Scientist: What surface does the binder cover on our target, an HTH crp-type domain-containing protein from Methylobacterium platani?

Colleague: A mostly helical patch, with hydrophobic side chains flanked by charged ones. The structures and binding effects here are all model predictions, and experiments might show otherwise.

Scientist: The target sequence is: MGRRSAGASVAHLFCELYLKLEVVGLARDHTYQLPLTQQDVGDARGLSNVHVNRVLRDLRESGLISWRRGGLEITDWQELAKLCDFDPTYLHLDRGAT

The starting binder is: SLSEKEKEKVKKLLSQAVKALKQKDDKGFKKYFKQAKKIAKKDKKLYEALAVGQIIISRLKAEGYPAGLKFLIFFEKKFNEMLNQ

Each mutant is compared with the parent, the best binder so far. Mutations are in the binder, and the contact partners I name are the target's. Take L60→F/A67→H. L60, in helix 3, packs against L36, and A67, in helix 4, against D40. What is the expected effect on binding?

Colleague: It is expected to weaken greatly, with no reliable docking position. Both side chains grow, so crowding is plausible, though either could be responsible.

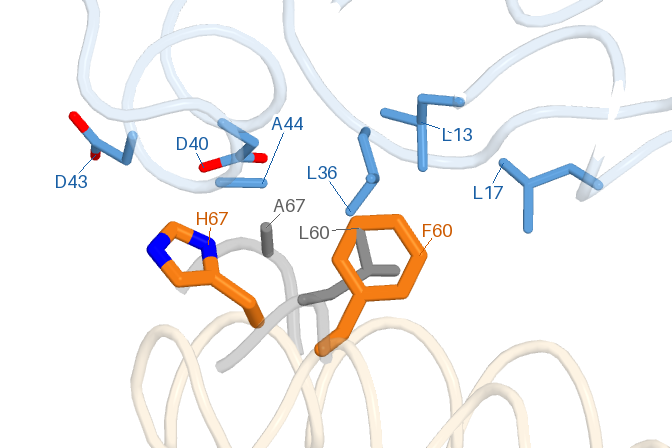
L60→F/A67→H near target L36 and D40, with old side chains gray, new ones orange and target residues blue. Throughout, dashed lines are the polar contacts of just the one model drawn; the text goes by what most predictions agree on, which may be fewer bonds.

Scientist: In E48→L/K70→E, E48 grazes V23 and V24, while K70 lies against L36 and forms a salt bridge with D40. Would this mutant bind less well?

Colleague: Yes, far less well in the prediction, which leaves its placement uncertain. Glutamate at 70 would face the target's acidic D40, probably turning attraction into repulsion.

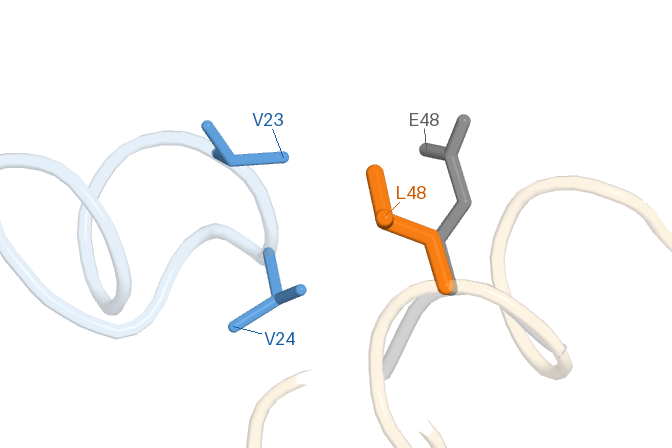
E48→L overlaid on the parent's pose, beside target V23 and V24.

Scientist: V52 rests on K20 and V24, and A67 on D40. True or false: V52→T/A67→G changes binding very little.

Colleague: False; predicted binding deteriorates sharply. T52 keeps both contacts, but G67 only brushes L36 and D40, and binder F71 loses target P35. Glycine may loosen helix 4, while threonine brings a hydroxyl into a greasy spot.

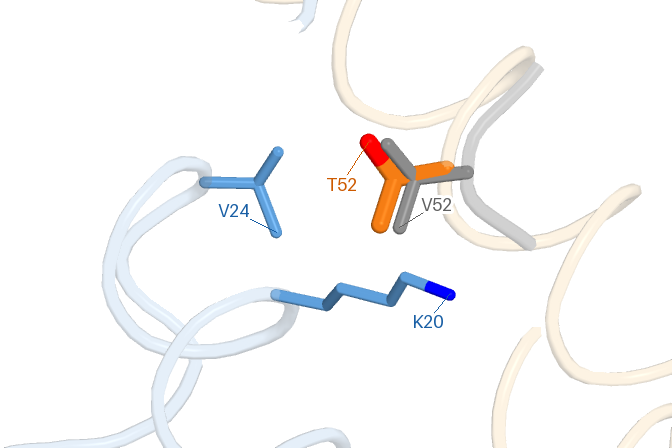
V52→T with target K20 and V24.

Scientist: What should A67→K/F74→L do? A67 sits against D40, and F74, also in helix 4, covers Q33 and P35.

Colleague: It should greatly diminish binding, and no dependable complex emerges. Lysine might seem suited to the target's D40, but it may not fit here, and leucine lacks the flat ring that stacks well on proline.

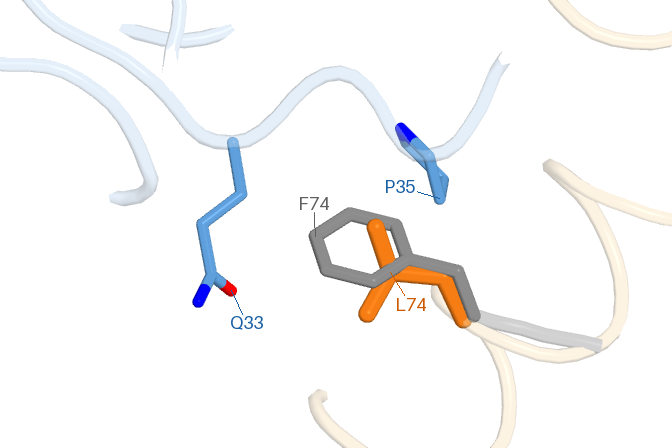
F74→L overlaid on the parent's pose, beside target Q33 and P35.

Scientist: L60 contacts L36, and E63, in helix 3, skims D43, R45 and G46. Would L60→V/E63→D bind less well than the parent?

Colleague: Yes, the predicted loss is large, and the binding position is unresolved. Both replacements are shorter and less favorable in helices, so conservative-looking mutations may cost both reach and stability.

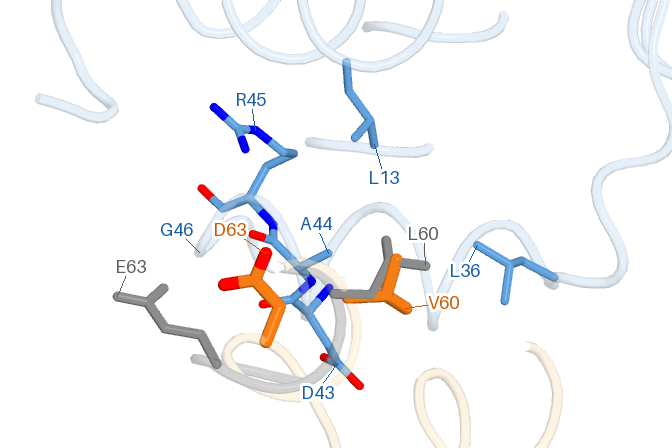
L60→V/E63→D overlaid on the parent's pose, near target L36, D43 and R45.

Scientist: True or false: E48→S/F74→L makes little difference. E48 hardly reaches V23 and V24, while F74 lies on Q33 and P35.

Colleague: False; modelled binding falls steeply, without a trustworthy pose. Both mutants carrying F74→L fare badly, which suggests the ring matters, although neither tests it alone.

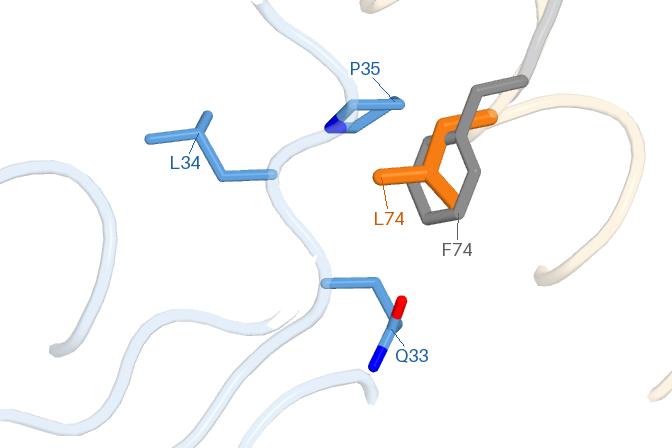
F74→L with target Q33, L34 and P35.

Scientist: Consider V52→D/E63→R. V52 packs against K20 and V24, and E63 lightly touches D43, R45 and G46. What effect do you expect?

Colleague: Much weaker binding. D52 trades its packing for a salt bridge with target R95, R63 meets target G46, and binder R59 is no longer near target K20. The new bridge probably cannot repay the lost hydrophobic contact.

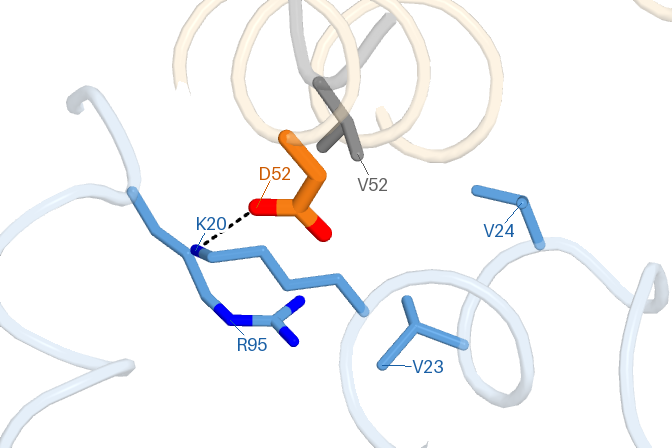
V52→D with target K20, V24 and R95.

Scientist: In helix 3, I56 nestles among L17, K20 and L21, and R59 pairs with E16, though close to the like-charged K20. Would I56→T/R59→F bind less well?

Colleague: Yes, much less well by prediction, with no clear docking site. Threonine offers the target's leucines less hydrophobic surface and phenylalanine cannot form the salt bridge, so two likely anchors go together.

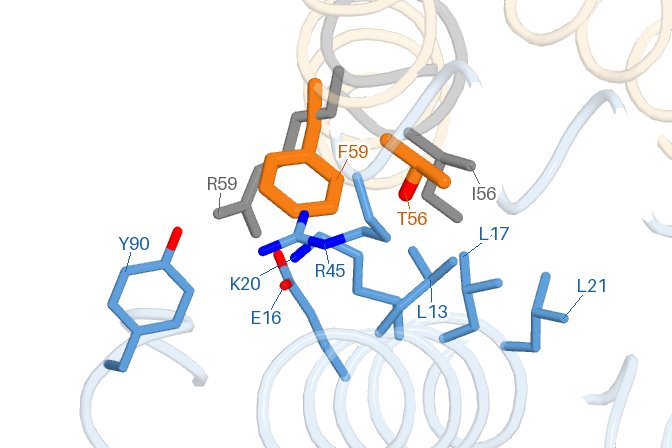
I56→T/R59→F with target E16, L17, K20 and L21.

Scientist: V52 leans on K20 and V24, and K70 contacts L36 and bridges to D40. True or false: V52→E/K70→E leaves binding much the same.

Colleague: False; computed binding is far worse, and the arrangement is uncertain. One new acid would face the target's hydrophobic V24 and the other its negative D40, and either mismatch might suffice.

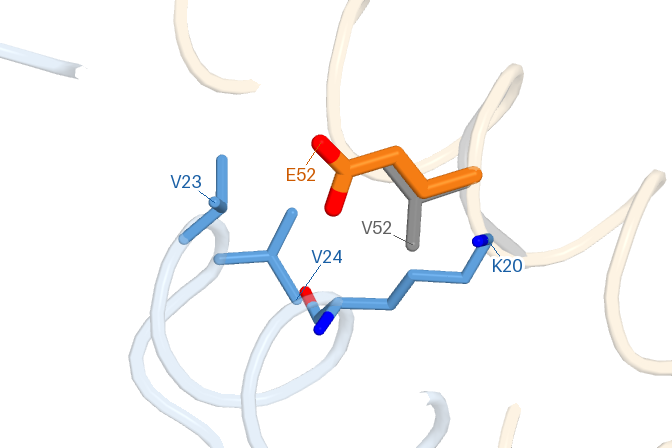
V52→E overlaid on the parent's pose, near target K20 and V24.

Scientist: What is expected of A49→T/I56→F? A49, in helix 3, touches V24, and I56 fits against L17, K20 and L21.

Colleague: A large drop in binding, with no convincing placement. Phenylalanine stays hydrophobic, but its rigid ring may not fit the isoleucine's space. Threonine could also strain the helix.

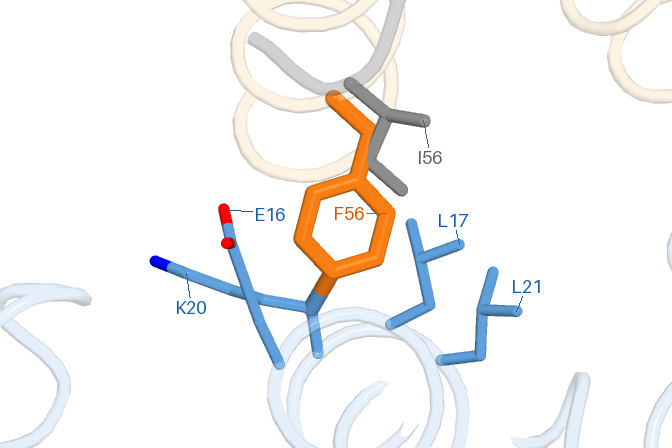
I56→F with target L17, K20 and L21.

Scientist: K42, in a loop, has no lasting target contact, and L60 meets L36. Would K42→D/L60→P bind less well?

Colleague: Yes, predicted binding is far poorer, and no firm pose appears. Proline lacks the backbone hydrogen a helix needs, so it probably distorts helix 3.

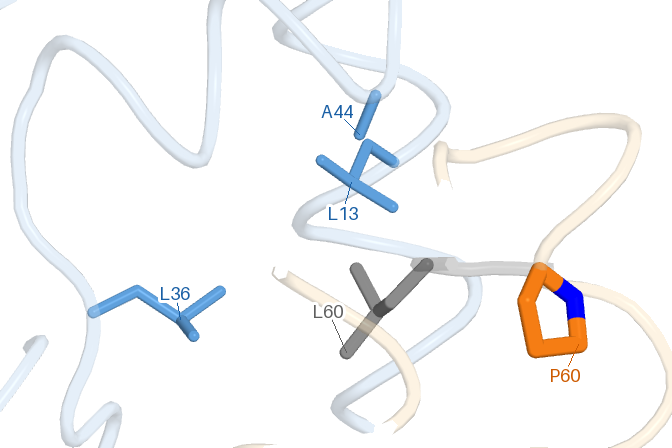
L60→P with target L13, L36 and A44.

Scientist: F33, in helix 2, makes no steady target contact, and E63 just reaches D43, R45 and G46. True or false: F33→M/E63→R changes binding very little.

Colleague: False; predicted binding improves, making this the new parent. R63 packs against target A44, while M33 stays off the interface. Replacing an acid near the target's D43 may help, though M33 could act through the fold. The earlier loss with R63 now points toward its companion, D52.

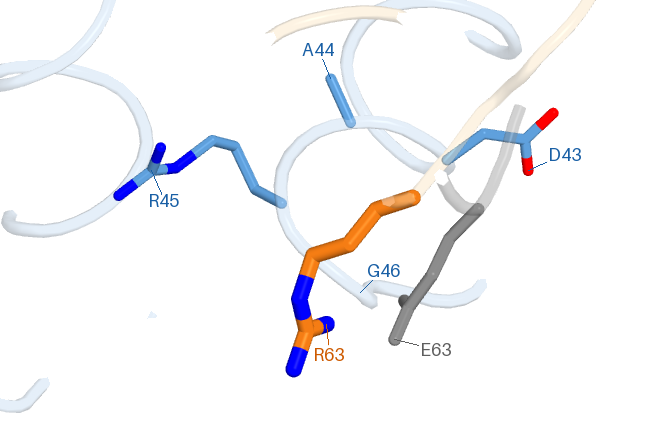
E63→R with target D43, A44 and R45.

Scientist: On that parent, what would L60→S/R63→E do? L60 adjoins L36, and R63 rests on A44.

Colleague: It is expected to reduce binding greatly, leaving the pose in doubt. Serine gives up hydrophobic bulk, and glutamate puts negative charge back near target D43; both probably hurt.

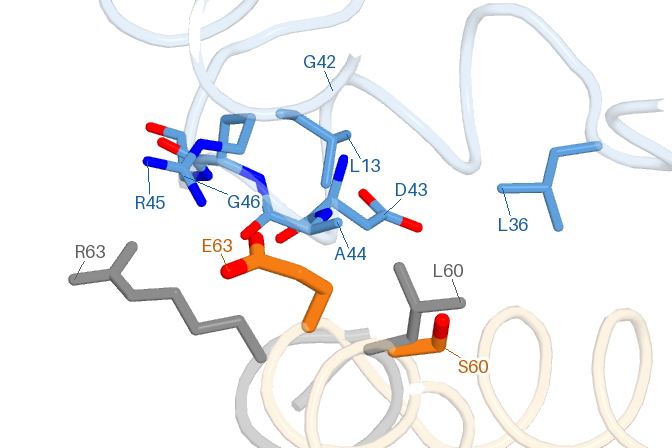
L60→S/R63→E overlaid on the parent's pose, near target L36, D43 and A44.

Scientist: A49 contacts V24, and P66, in helix 4, grazes D40. Would A49→M/P66→K bind less well?

Colleague: No, it is predicted to bind better, and it becomes the parent. M49 reaches target L26 as well as V24, and binder A67 gains target L36. K66 still only brushes target D40. Wider hydrophobic coverage is a plausible cause, but lysine's charge may contribute.

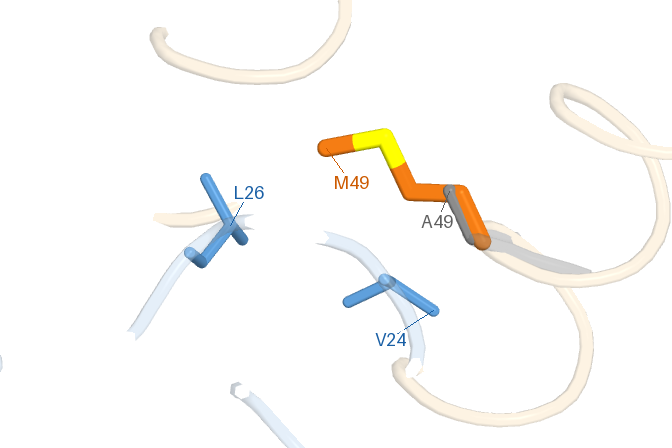
A49→M with target V24 and L26.

Scientist: I56 packs against L17, K20 and L21, while L60 now only skims L13 and A44. True or false: I56→M/L60→A hardly affects binding.

Colleague: False; modelled binding worsens greatly, with no reliable orientation. Flexible methionine may fill the site less snugly, and alanine may leave a gap even where direct contacts look light.

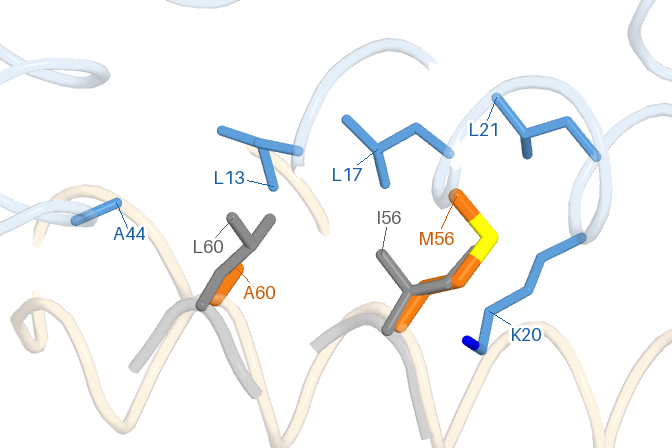
I56→M/L60→A overlaid on the parent's pose, near target L13, L17 and L21.

Scientist: G64, in a loop, brushes D43 and A44, and F71, in helix 4, lies on L21 and P35. What is the expected effect of G64→S/F71→M?

Colleague: It is expected to enhance binding, so both mutations carry forward. S64 packs against target D43, and M71 against target P35 and L36. Binder K66 now forms a salt bridge with target D40, and binder F75 gains target L21 and L26, although binder A67 loses target L36. Helix 4 seems to settle differently, but neither mutation can take sole credit.

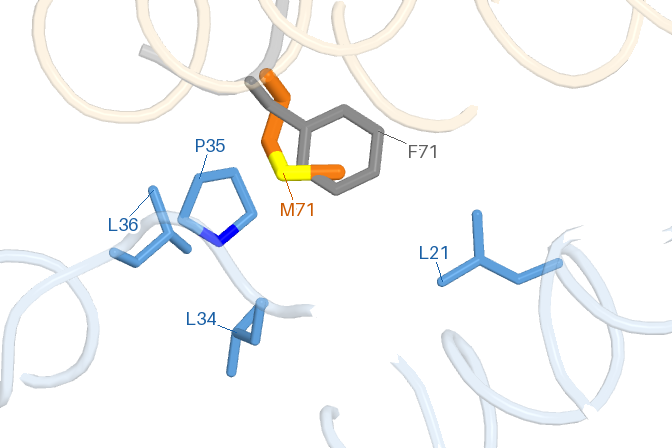
F71→M with target L21, P35 and L36.

Scientist: M49 covers V24 and L26, and L60 is in faint contact with L13 and A44. Would M49→L/L60→F bind less well than this parent?

Colleague: No, about as well in the prediction, so the parent stays. F60 packs against target L13, L17, L36 and A44, and binder A67 gains target D40. However, L49 keeps only target V24, and the binder's S64 contact and K66 salt bridge disappear. Gains and losses may cancel. Since F60 is tolerated here, its earlier setback may reflect H67 or the different parent.

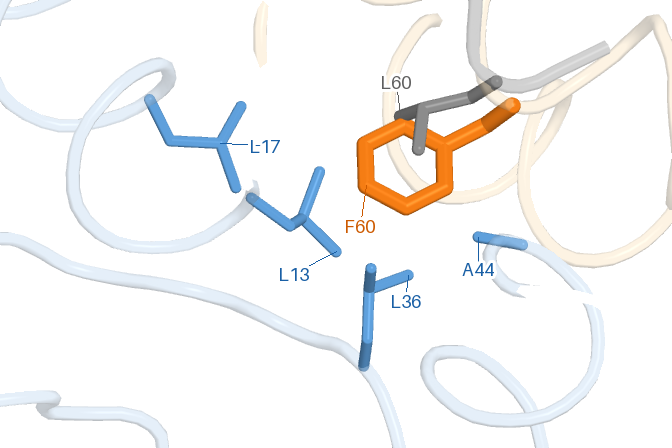
L60→F with target L13, L17, L36 and A44.

Scientist: M49 spans V24 and L26, and K78, in helix 4, also touches L26. True or false: M49→L/K78→Q changes binding very little.

Colleague: True as predicted, and the parent is kept. L49 again holds only target V24, while Q78 retains target L26. This suggests that neither methionine's extra reach nor the charge at 78 is essential.

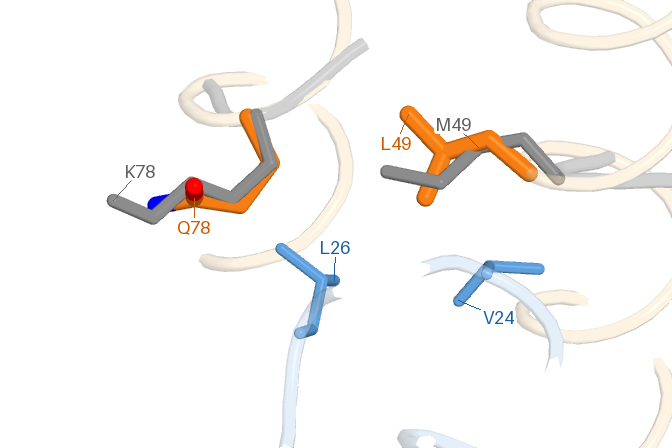
M49→L/K78→Q with target V24 and L26.

Scientist: Which design comes out best overall?

Colleague: The one carrying F33→M/A49→M/E63→R/G64→S/P66→K/F71→M. It is predicted to bind far better than the start, with a confidently modelled interface.

Its sequence is: SLSEKEKEKVKKLLSQAVKALKQKDDKGFKKYMKQAKKIAKKDKKLYEMLAVGQIIISRLKARSYKAGLKMLIFFEKKFNEMLNQ

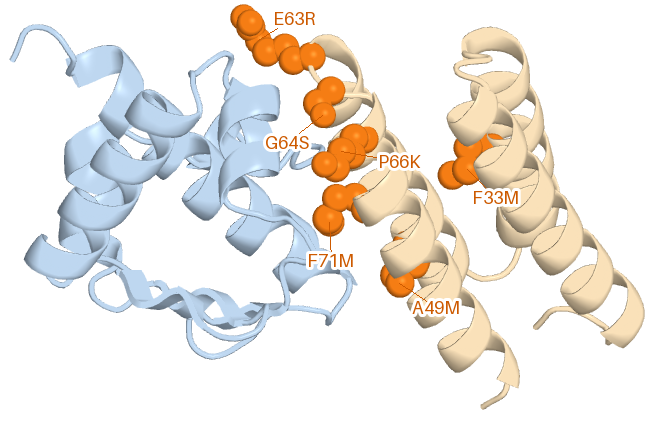
The final complex, with the target pale blue, the binder pale orange and side chains differing from the start as orange spheres.

Scientist: What does this target want from a binder?

Colleague: The predictions favor hydrophobic packing from helices 3 and 4, edged with positive charge. On helix 3, binder V52, I55 and I56 cover the target's patch of L17, K20, L21 and V24, with methionine or leucine at 49 and leucine, or possibly phenylalanine, at 60. On helix 4, binder M71 and F74 cover target P35, and binder F75 meets target L21 and L26. Position 78 accepts lysine or glutamine.

Around the rim, they favor binder R59 against target E16, binder K66 and K70 against target D40, and binder R63 and S64 along target D43 to R45.

They disfavor acids at binder positions 52, 63 and 70, smaller residues or proline at 60, and replacing I56, A67 or F74. Because every mutant changes two residues, these preferences are inferences, strongest where a position gives the same result with different companions.